Client: A tryptophan sits on one of the helices at this site, among acidic side chains and flanking loops. The protein is a NUDIX hydrolase from Rhodobacterales.

The target sequence: MQKRLPKTASCAEAEPKRQRQVAAVCYRNTRAGKKVLLVTSRDTGRWIVPKGWPIDGLDDPDAALQEAWEEAGVKSADVQTDPVGHFDYDKRLADGDVTPVQAQVYMAEVEGLADTYPEDHQRDREWFSQEEAAARVDEPELKAILRKL

The starting minibinder: MSEEELTPRKLMLMLSFEFYEAVKDLSPEGYERLKKIYREYARDLLKKFEKIKDPREKEILAKIGAESFKRRMEALAEREKEAAAQ

Predicted structure:
């Protein structure tokens, strides 16, 4: 009978894991192909997709939709239940610390946008082609996701 | 016909509307302080919501929870505005 218990790995012996976030690639179909909705980061002004921490009580696709609503004014969208990929980034916290994050990406076909929404005073919002969106974001894996839509 | 059952997503949207109304005139720092409280409240309310099986009881919880949340957000936002004016 085996009684082996694993070591508790609460410090340096554990491999660091990126904290999980959820993200939404909000898109619409046009004659010229997909257009992608980007927003600016509140702290740096760089273009990114809507994203945030998981929300206890919502599954990840719905949490991604909630972030798309709060950050980009997406009031309705058809979100895929499986992620299309992920991207890594380092999130700067208010105290100056940096936390490694991996964001799971869900495709969301936008059905309706609002003109007023929680973060409309803090962020810009714009539609881009797939290639233009990829050029604007910083993360290599996100660039690849945006080019492959 | 069956009635639409209130979902966790819809409950979250109800809270986010009240949150937005409270924070729209706050500084970025005030917004972040209230957002933290909003997400903690939402988490706790969603946990209670998940435990309820009866759709009518879910609706009552959501209504009472949203009204209590609205008043709390309004009070906190007023304190932020007063502190910013000092």
């Amino acid at each position: 009978m085996q009684k082996r218990l694993p070591k508790t790995a609460s410090c340096a012996e554990a491999e660091p894991k990126r904290q999980r976030q959820v993200a939404a690639v909000c898109y619409r179909n046009t004659r010229a192909g997909k257009k992608v909705l980007l927003v600016t980061s509140r702290d740096t002004g760089r273009w990114i997709v809507p994203k945030g921490w998981p929300i206890d009580g919502l599954d990840d696709p719905d949490a991604a939709l909630q972030e798309a609503w709060e950050e980009a004014g997406v009031k309705s969208a058809d979100v895929q239940t499986d992620p299309v990929g992920h991207f890594d980034y380092d999130k700067r916290l208010a105290d100056g610390d940096v936390t490694p994050v991996q964001a799971q990406v869900y495709m969301a076909e936008v059905e309706g946008l609002a003109d007023t929404y929680p973060e409309d005073h803090q962020r810009d919002r714009e539609w881009f082609s797939q290639e233009e969106a990829a050029a604007r974001v910083d993360e290599p894996e996100l660039k690849a996701i945006l080019r492959k839509l | 016909m069956s009635e639409e059952e209130l979902t966790p997503r819809k409950l979250m949207l109800m809270l986010s509307f009240e949150f937005y109304e409270a924070v729209k005139d706050l500084s970025p720092e005030g917004y972040e302080r209230l957002k933290k409280i909003y997400r903690e409240y939402a988490r706790d309310l969603l946990k209670k919501f998940e435990k309820i099986k009866d759709p009518r009881e879910k609706e009552i919880l959501a209504k009472i929870g949203a009204e209590s949340f609205k008043r709390r957000m309004e009070a906190l936002a007023e304190r932020e505005k007063e502190a910013a004016a000092q």

How do they meet?

Consultant: The structures and binding effects I describe are all predictions, not measurements. The binder's first helix lies against that tryptophan, target W69, and nearby Q66. Its second faces target E67, E70 and the loops carrying R42, G57 and E119. Every mutation is in the binder, and each round is compared with the incumbent, the best design so far.

Client: Does R9K gain or lose affinity?

Consultant: It is predicted to lose affinity. In the first helix, R9 rests against target D62, L65 and Q66, hydrogen-bonding to Q66 and the L65 backbone. Lysine keeps the charge but yields no reliable pose, which suggests that arginine's broad, hydrogen-bonding tip matters.

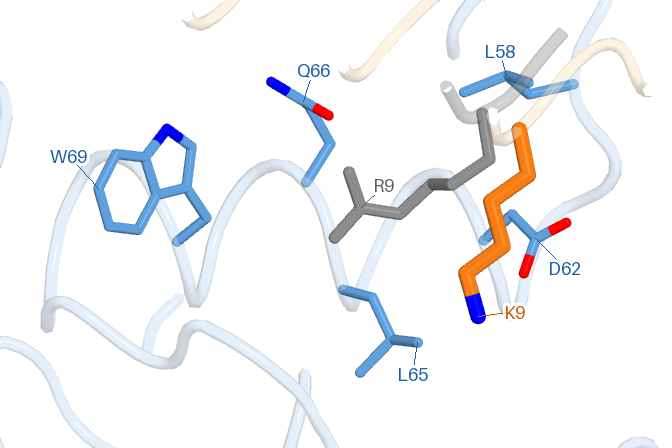
R9K near target D62, L65 and Q66, with the old side chain gray, the new one orange and target residues blue. The close-ups each come from a single predicted structure, whose polar contacts are dashed; some don't hold up in repeat predictions, and the text doesn't count them.

Client: Is E32D a help or a hindrance?

Consultant: A predicted help, so it joins the incumbent. Both acids form a salt bridge from the second helix to target R42. The shorter aspartate may hold it with less flexibility to give up.

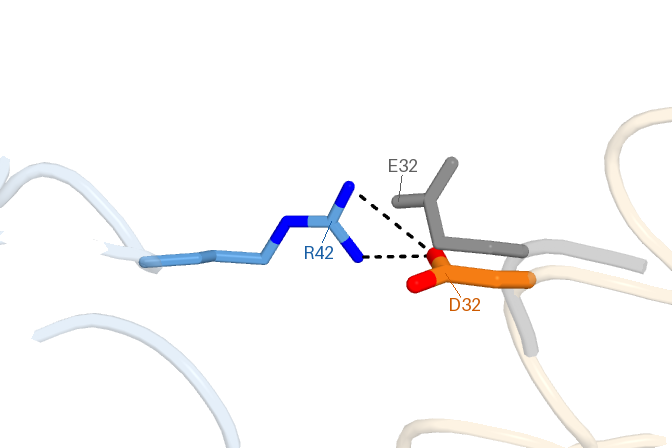
E32D beside target R42.

Client: Would K24R bind better or worse?

Consultant: About the same in the prediction, so it is dropped. K24, in a binder loop, only grazes target H121, and arginine finds no lasting partner.

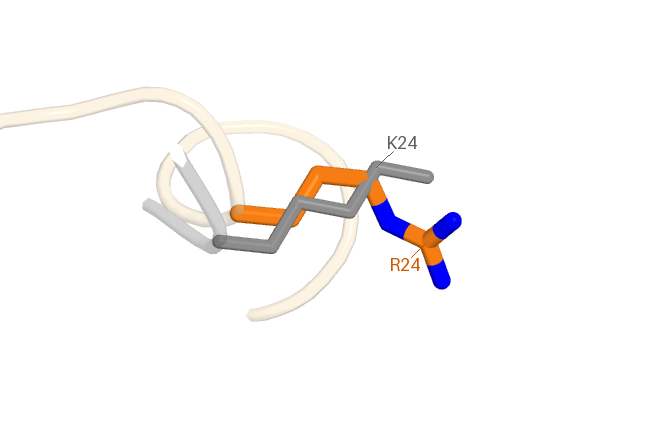
K24R, with no target residue close enough to draw.

Client: What does R9F do to affinity?

Consultant: Computed affinity falls. Phenylalanine still lies against target D62 and L65 but cannot make the hydrogen bonds to L65 and Q66. Filling the space is apparently not enough.

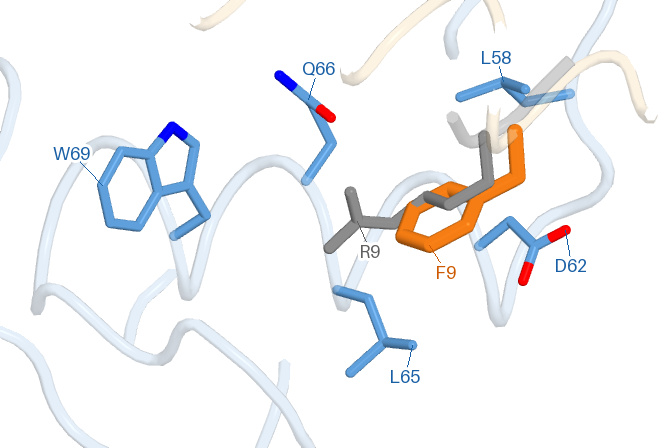
R9F with target D62, L65 and Q66.

Client: Your verdict on Y31L?

Consultant: A predicted hindrance. Y31 reaches from the second helix to target P118, E119 and Q122, with a hydrogen bond to E119. Leucine, shorter and without a hydroxyl, merely brushes Q122. Binder S16 also loses its hydrogen bond to target Q66.

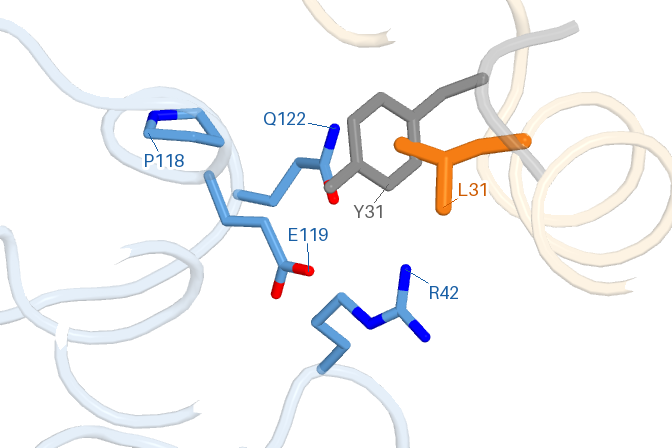
Y31L near target P118, E119 and Q122.

Client: How does K35L compare with the incumbent?

Consultant: It is expected to bind worse. Although close to the target's positive R42, K35 forms salt bridges with target E70 and E119. Leucine hardly reaches E70, and the lost charge pairing probably costs this design.

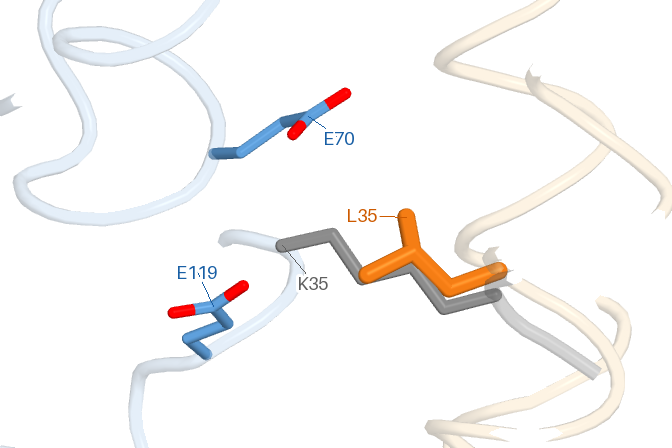
K35L with target E70 and E119.

Client: Does Y31V+L46F gain or lose?

Consultant: It loses a great deal of predicted affinity. Valine gives up the tyrosine's hydrogen bond and only skims target R42 and Q122. Further along the second helix, phenylalanine keeps the leucine's contact with target G57 and adds L58, while binder M12 loses L58. Y31L makes me suspect the valine, but neither mutation is isolated.

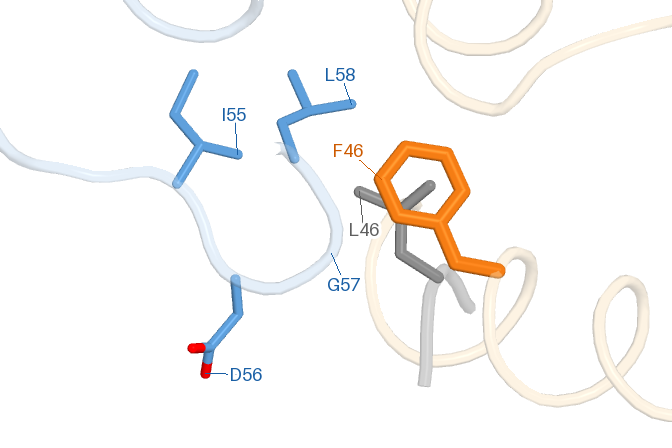
L46F beside target G57 and L58.

Client: Does D32Q help or hinder?

Consultant: It hinders modelled binding. Glutamine still touches target R42 but, being neutral, forms no salt bridge. This position seems to want an acid, preferably the short one.

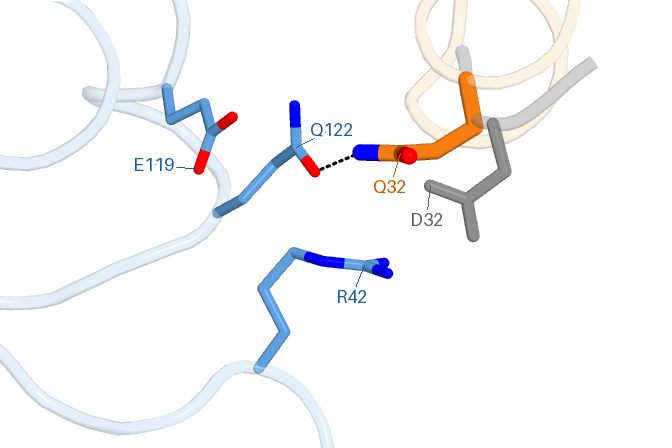
D32Q near target R42, E119 and Q122.

Client: Is L46K better or worse?

Consultant: Far worse, by prediction. Leucine sits against target G57, whereas lysine hydrogen-bonds to its backbone and contacts L58. Elsewhere, binder R43 gains a salt bridge to target D56, but binder Y31 leaves target Q122 and binder Y38 loses its hydrogen bond to target E70. A charge here may shift the whole helix.

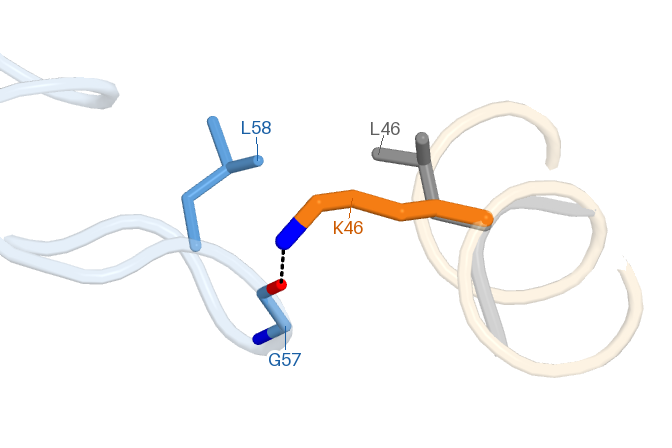
L46K by target G57 and L58, with the old binder laid onto the new pose.

Client: Which way does affinity move with L13P?

Consultant: Sharply down, in the model. L13 lies against target W69, a natural pairing of hydrocarbon and aromatic ring. Proline loses that, only grazes target Q66, and probably distorts the first helix too.

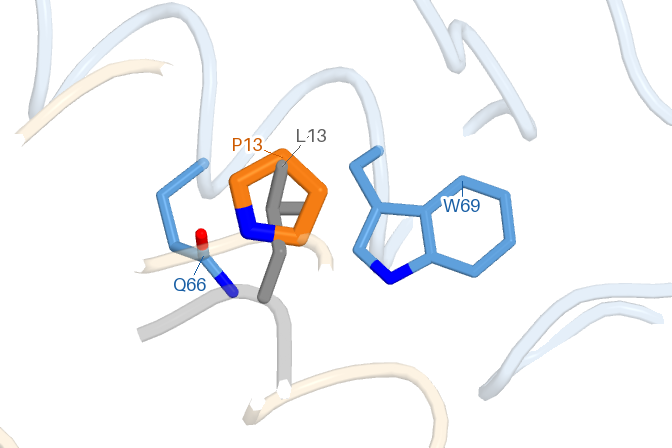
L13P with target Q66 and W69.

Client: What is your verdict on P8R?

Consultant: A large predicted hindrance. P8, early in the first helix, has only glancing contact with target G57 and L58, and arginine gives no dependable pose. So little contact doesn't explain a loss this big.

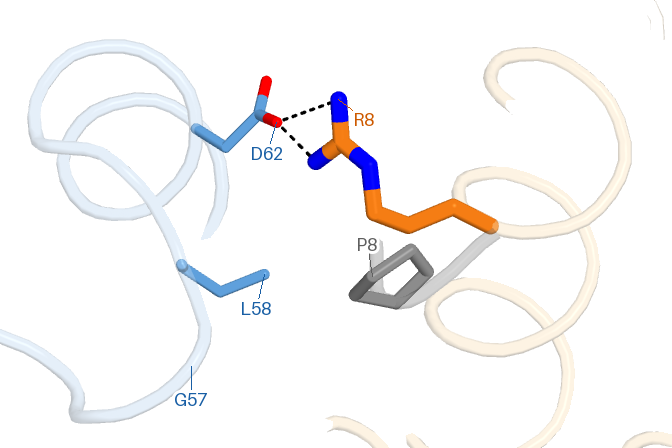
P8R near target G57, L58 and D62.

Client: Would P28R bind better or worse?

Consultant: Better, as computed, and it is carried forward. P28, early in the second helix, has no stable target contact. Arginine forms a salt bridge with target D43, lies along R42 and hydrogen-bonds to its backbone. These gains evidently outweigh bringing positive charges together.

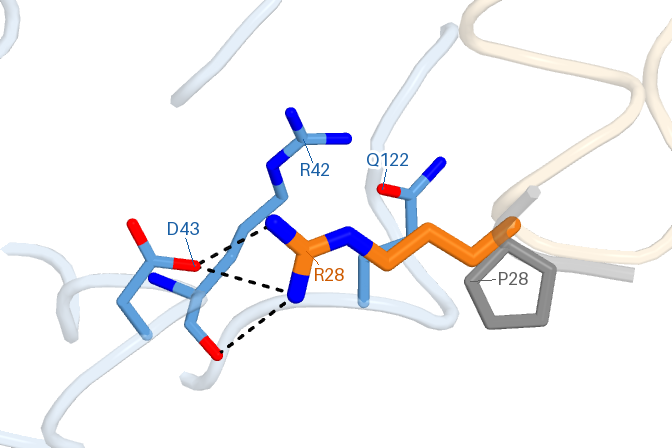
P28R with target R42, D43 and Q122.

Client: Does L13V gain or lose affinity?

Consultant: The prediction is a loss. Valine is hydrophobic but shorter, missing target W69 and just brushing Q66. As with proline, reaching the tryptophan looks important.

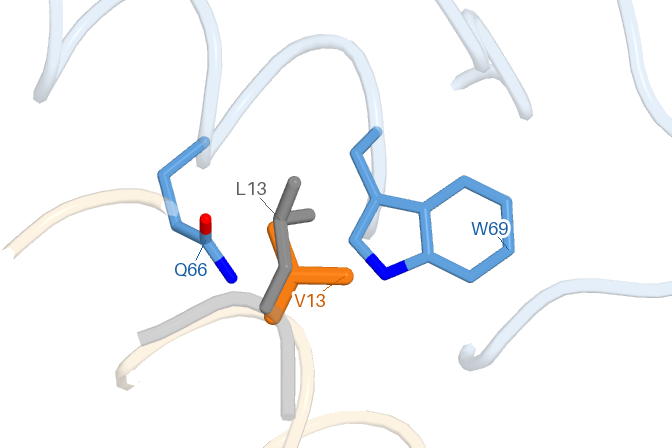
L13V beside target Q66 and W69.

Client: Is R28Q+Y31K a help or a hindrance?

Consultant: A severe hindrance to predicted binding. Glutamine trades target R42 and D43 for a hydrogen bond to Q122. Lysine gives up the tyrosine's hold on target P118 and E119, scarcely meeting Q122. Either could contribute, and I can't divide the blame.

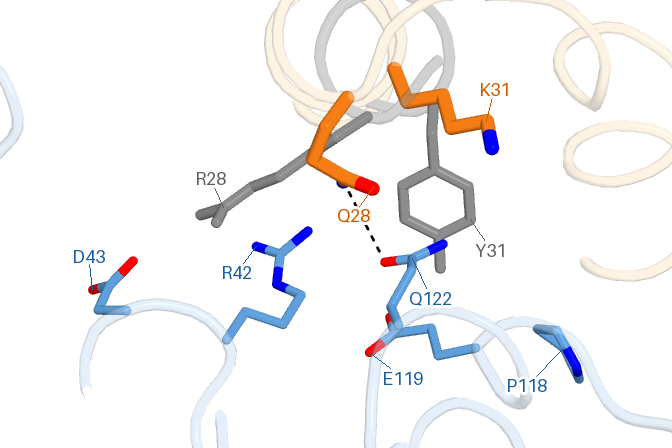
R28Q+Y31K near target R42, D43, P118, E119 and Q122.

Client: How does Y20A+D25G compare?

Consultant: It is expected to bind better, and both mutations enter the incumbent. In the first helix, Y20 covers target T116, Y117 and P118. Alanine keeps only P118, which binder F19 now contacts too. Loop position 25 has no persistent target contact either way. A smaller side chain might ease the fit, or glycine might relax the loop, but neither can be credited alone.

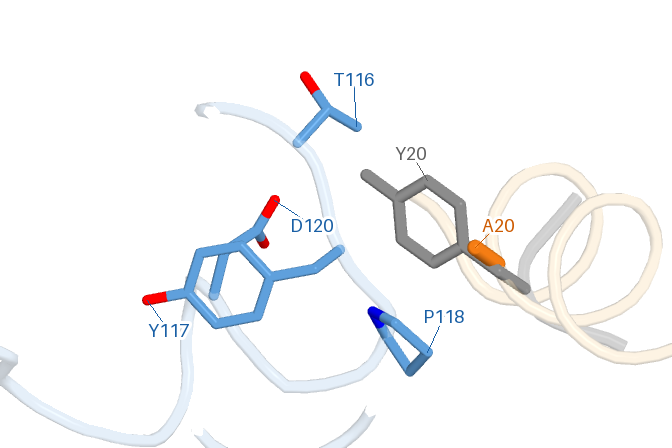
Y20A with target T116, Y117 and P118.

Client: What happens to affinity with E50H?

Consultant: It rises in the model, so H50 is kept. The glutamate, in the second helix, has no regular partner on the target. Histidine settles against target G57 and hydrogen-bonds to its backbone. Glycine has no side chain in the way, which plausibly lets the ring approach.

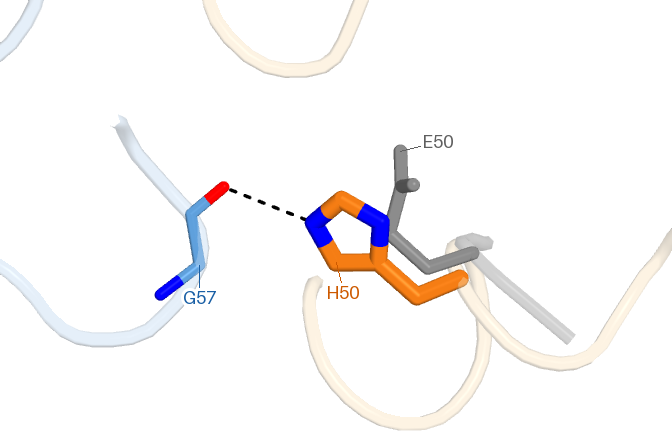
E50H beside target G57.

Client: Does R43E help or hinder?

Consultant: Neither, by prediction, so R43 stays in the second helix. Both side chains rest on target D56. Glutamate adds a backbone hydrogen bond there but brings like charges together, and the effects may cancel.

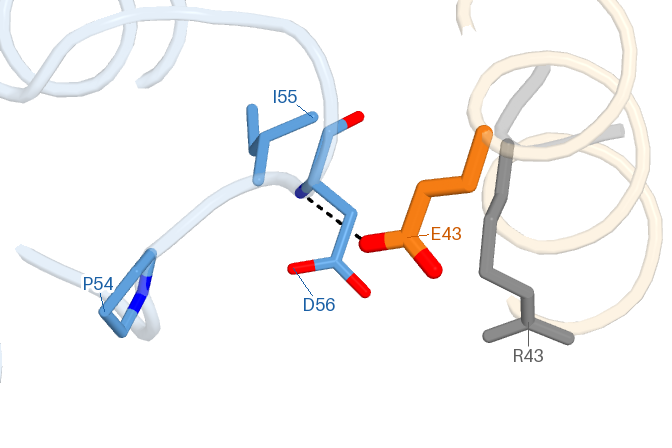
R43E near target P54, I55 and D56.

Client: Would L13F bind better or worse?

Consultant: Computed binding is about the same, and leucine stays. Phenylalanine also reaches target W69, although binder F17 loses that contact and binder K35 loses its salt bridge to target E70. The larger ring appears to bring no net benefit.

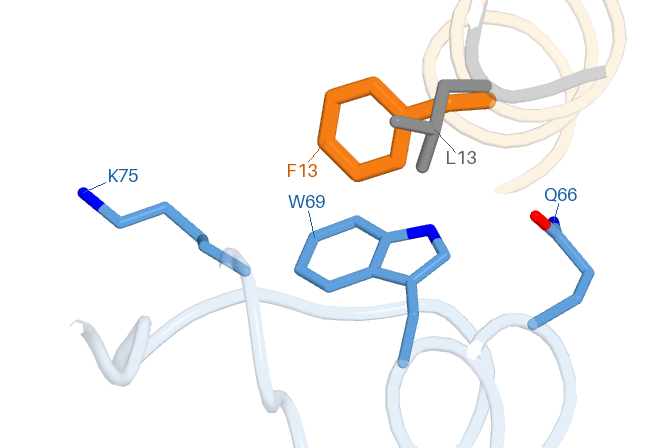
L13F with target Q66, W69 and K75.

Client: Does K35L+Y38F gain or lose affinity?

Consultant: Neither; predicted affinity is about unchanged, and the incumbent stands. Leucine forfeits the salt bridges to target E70 and E119, and phenylalanine the hydrogen bonds to target Q66 and E70. The contacts don't explain why this is tolerated. K35L alone hurts an earlier design, so the lysine's value may depend on its surroundings.

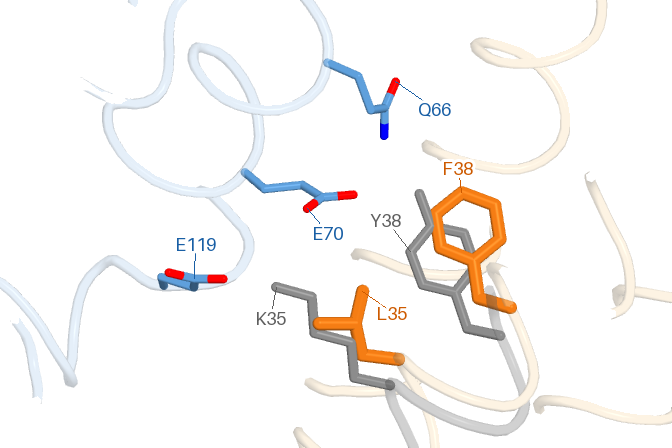
K35L+Y38F near target Q66, E70 and E119.

Client: Which design comes out best overall?

Consultant: The one carrying Y20A+D25G+P28R+E32D+E50H. It is predicted to bind far better than the start, with a confidently modelled interface.

Its sequence: MSEEELTPRKLMLMLSFEFAEAVKGLSREGYDRLKKIYREYARDLLKKFHKIKDPREKEILAKIGAESFKRRMEALAEREKEAAAQ

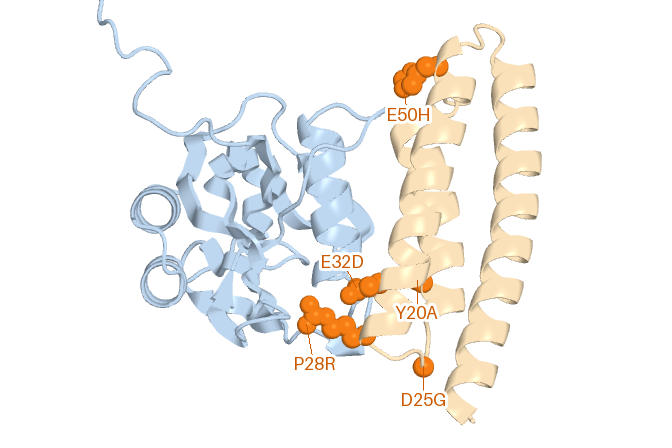
The final complex, with the target pale blue, the binder pale orange and side chains that differ from the start as orange spheres.

Client: So what does this target want from a binder?

Consultant: On the first helix, the predictions favor arginine at 9, hydrogen-bonding to target L65 and Q66, and leucine or phenylalanine at 13, long enough to reach target W69. Alanine at 20 with glycine at 25 is favored as a pair.

On the second helix, they favor arginine at 28 and aspartate at 32 for the target's R42 and D43 loop, and tyrosine at 31 for target P118, E119 and Q122. Leucine at 46 and histidine at 50 suit the loop around target G57. Binder K35, Y38 and R39 meet the acidic patch around target E70, though the first two can be replaced together at no clear predicted cost and R39 is untested. Positions 24 and 43 tolerate the swaps tried.

The predictions argue against lysine or phenylalanine at 9, valine or proline at 13, giving up the tyrosine at 31 or the acid at 32, and putting arginine at 8 or lysine at 46.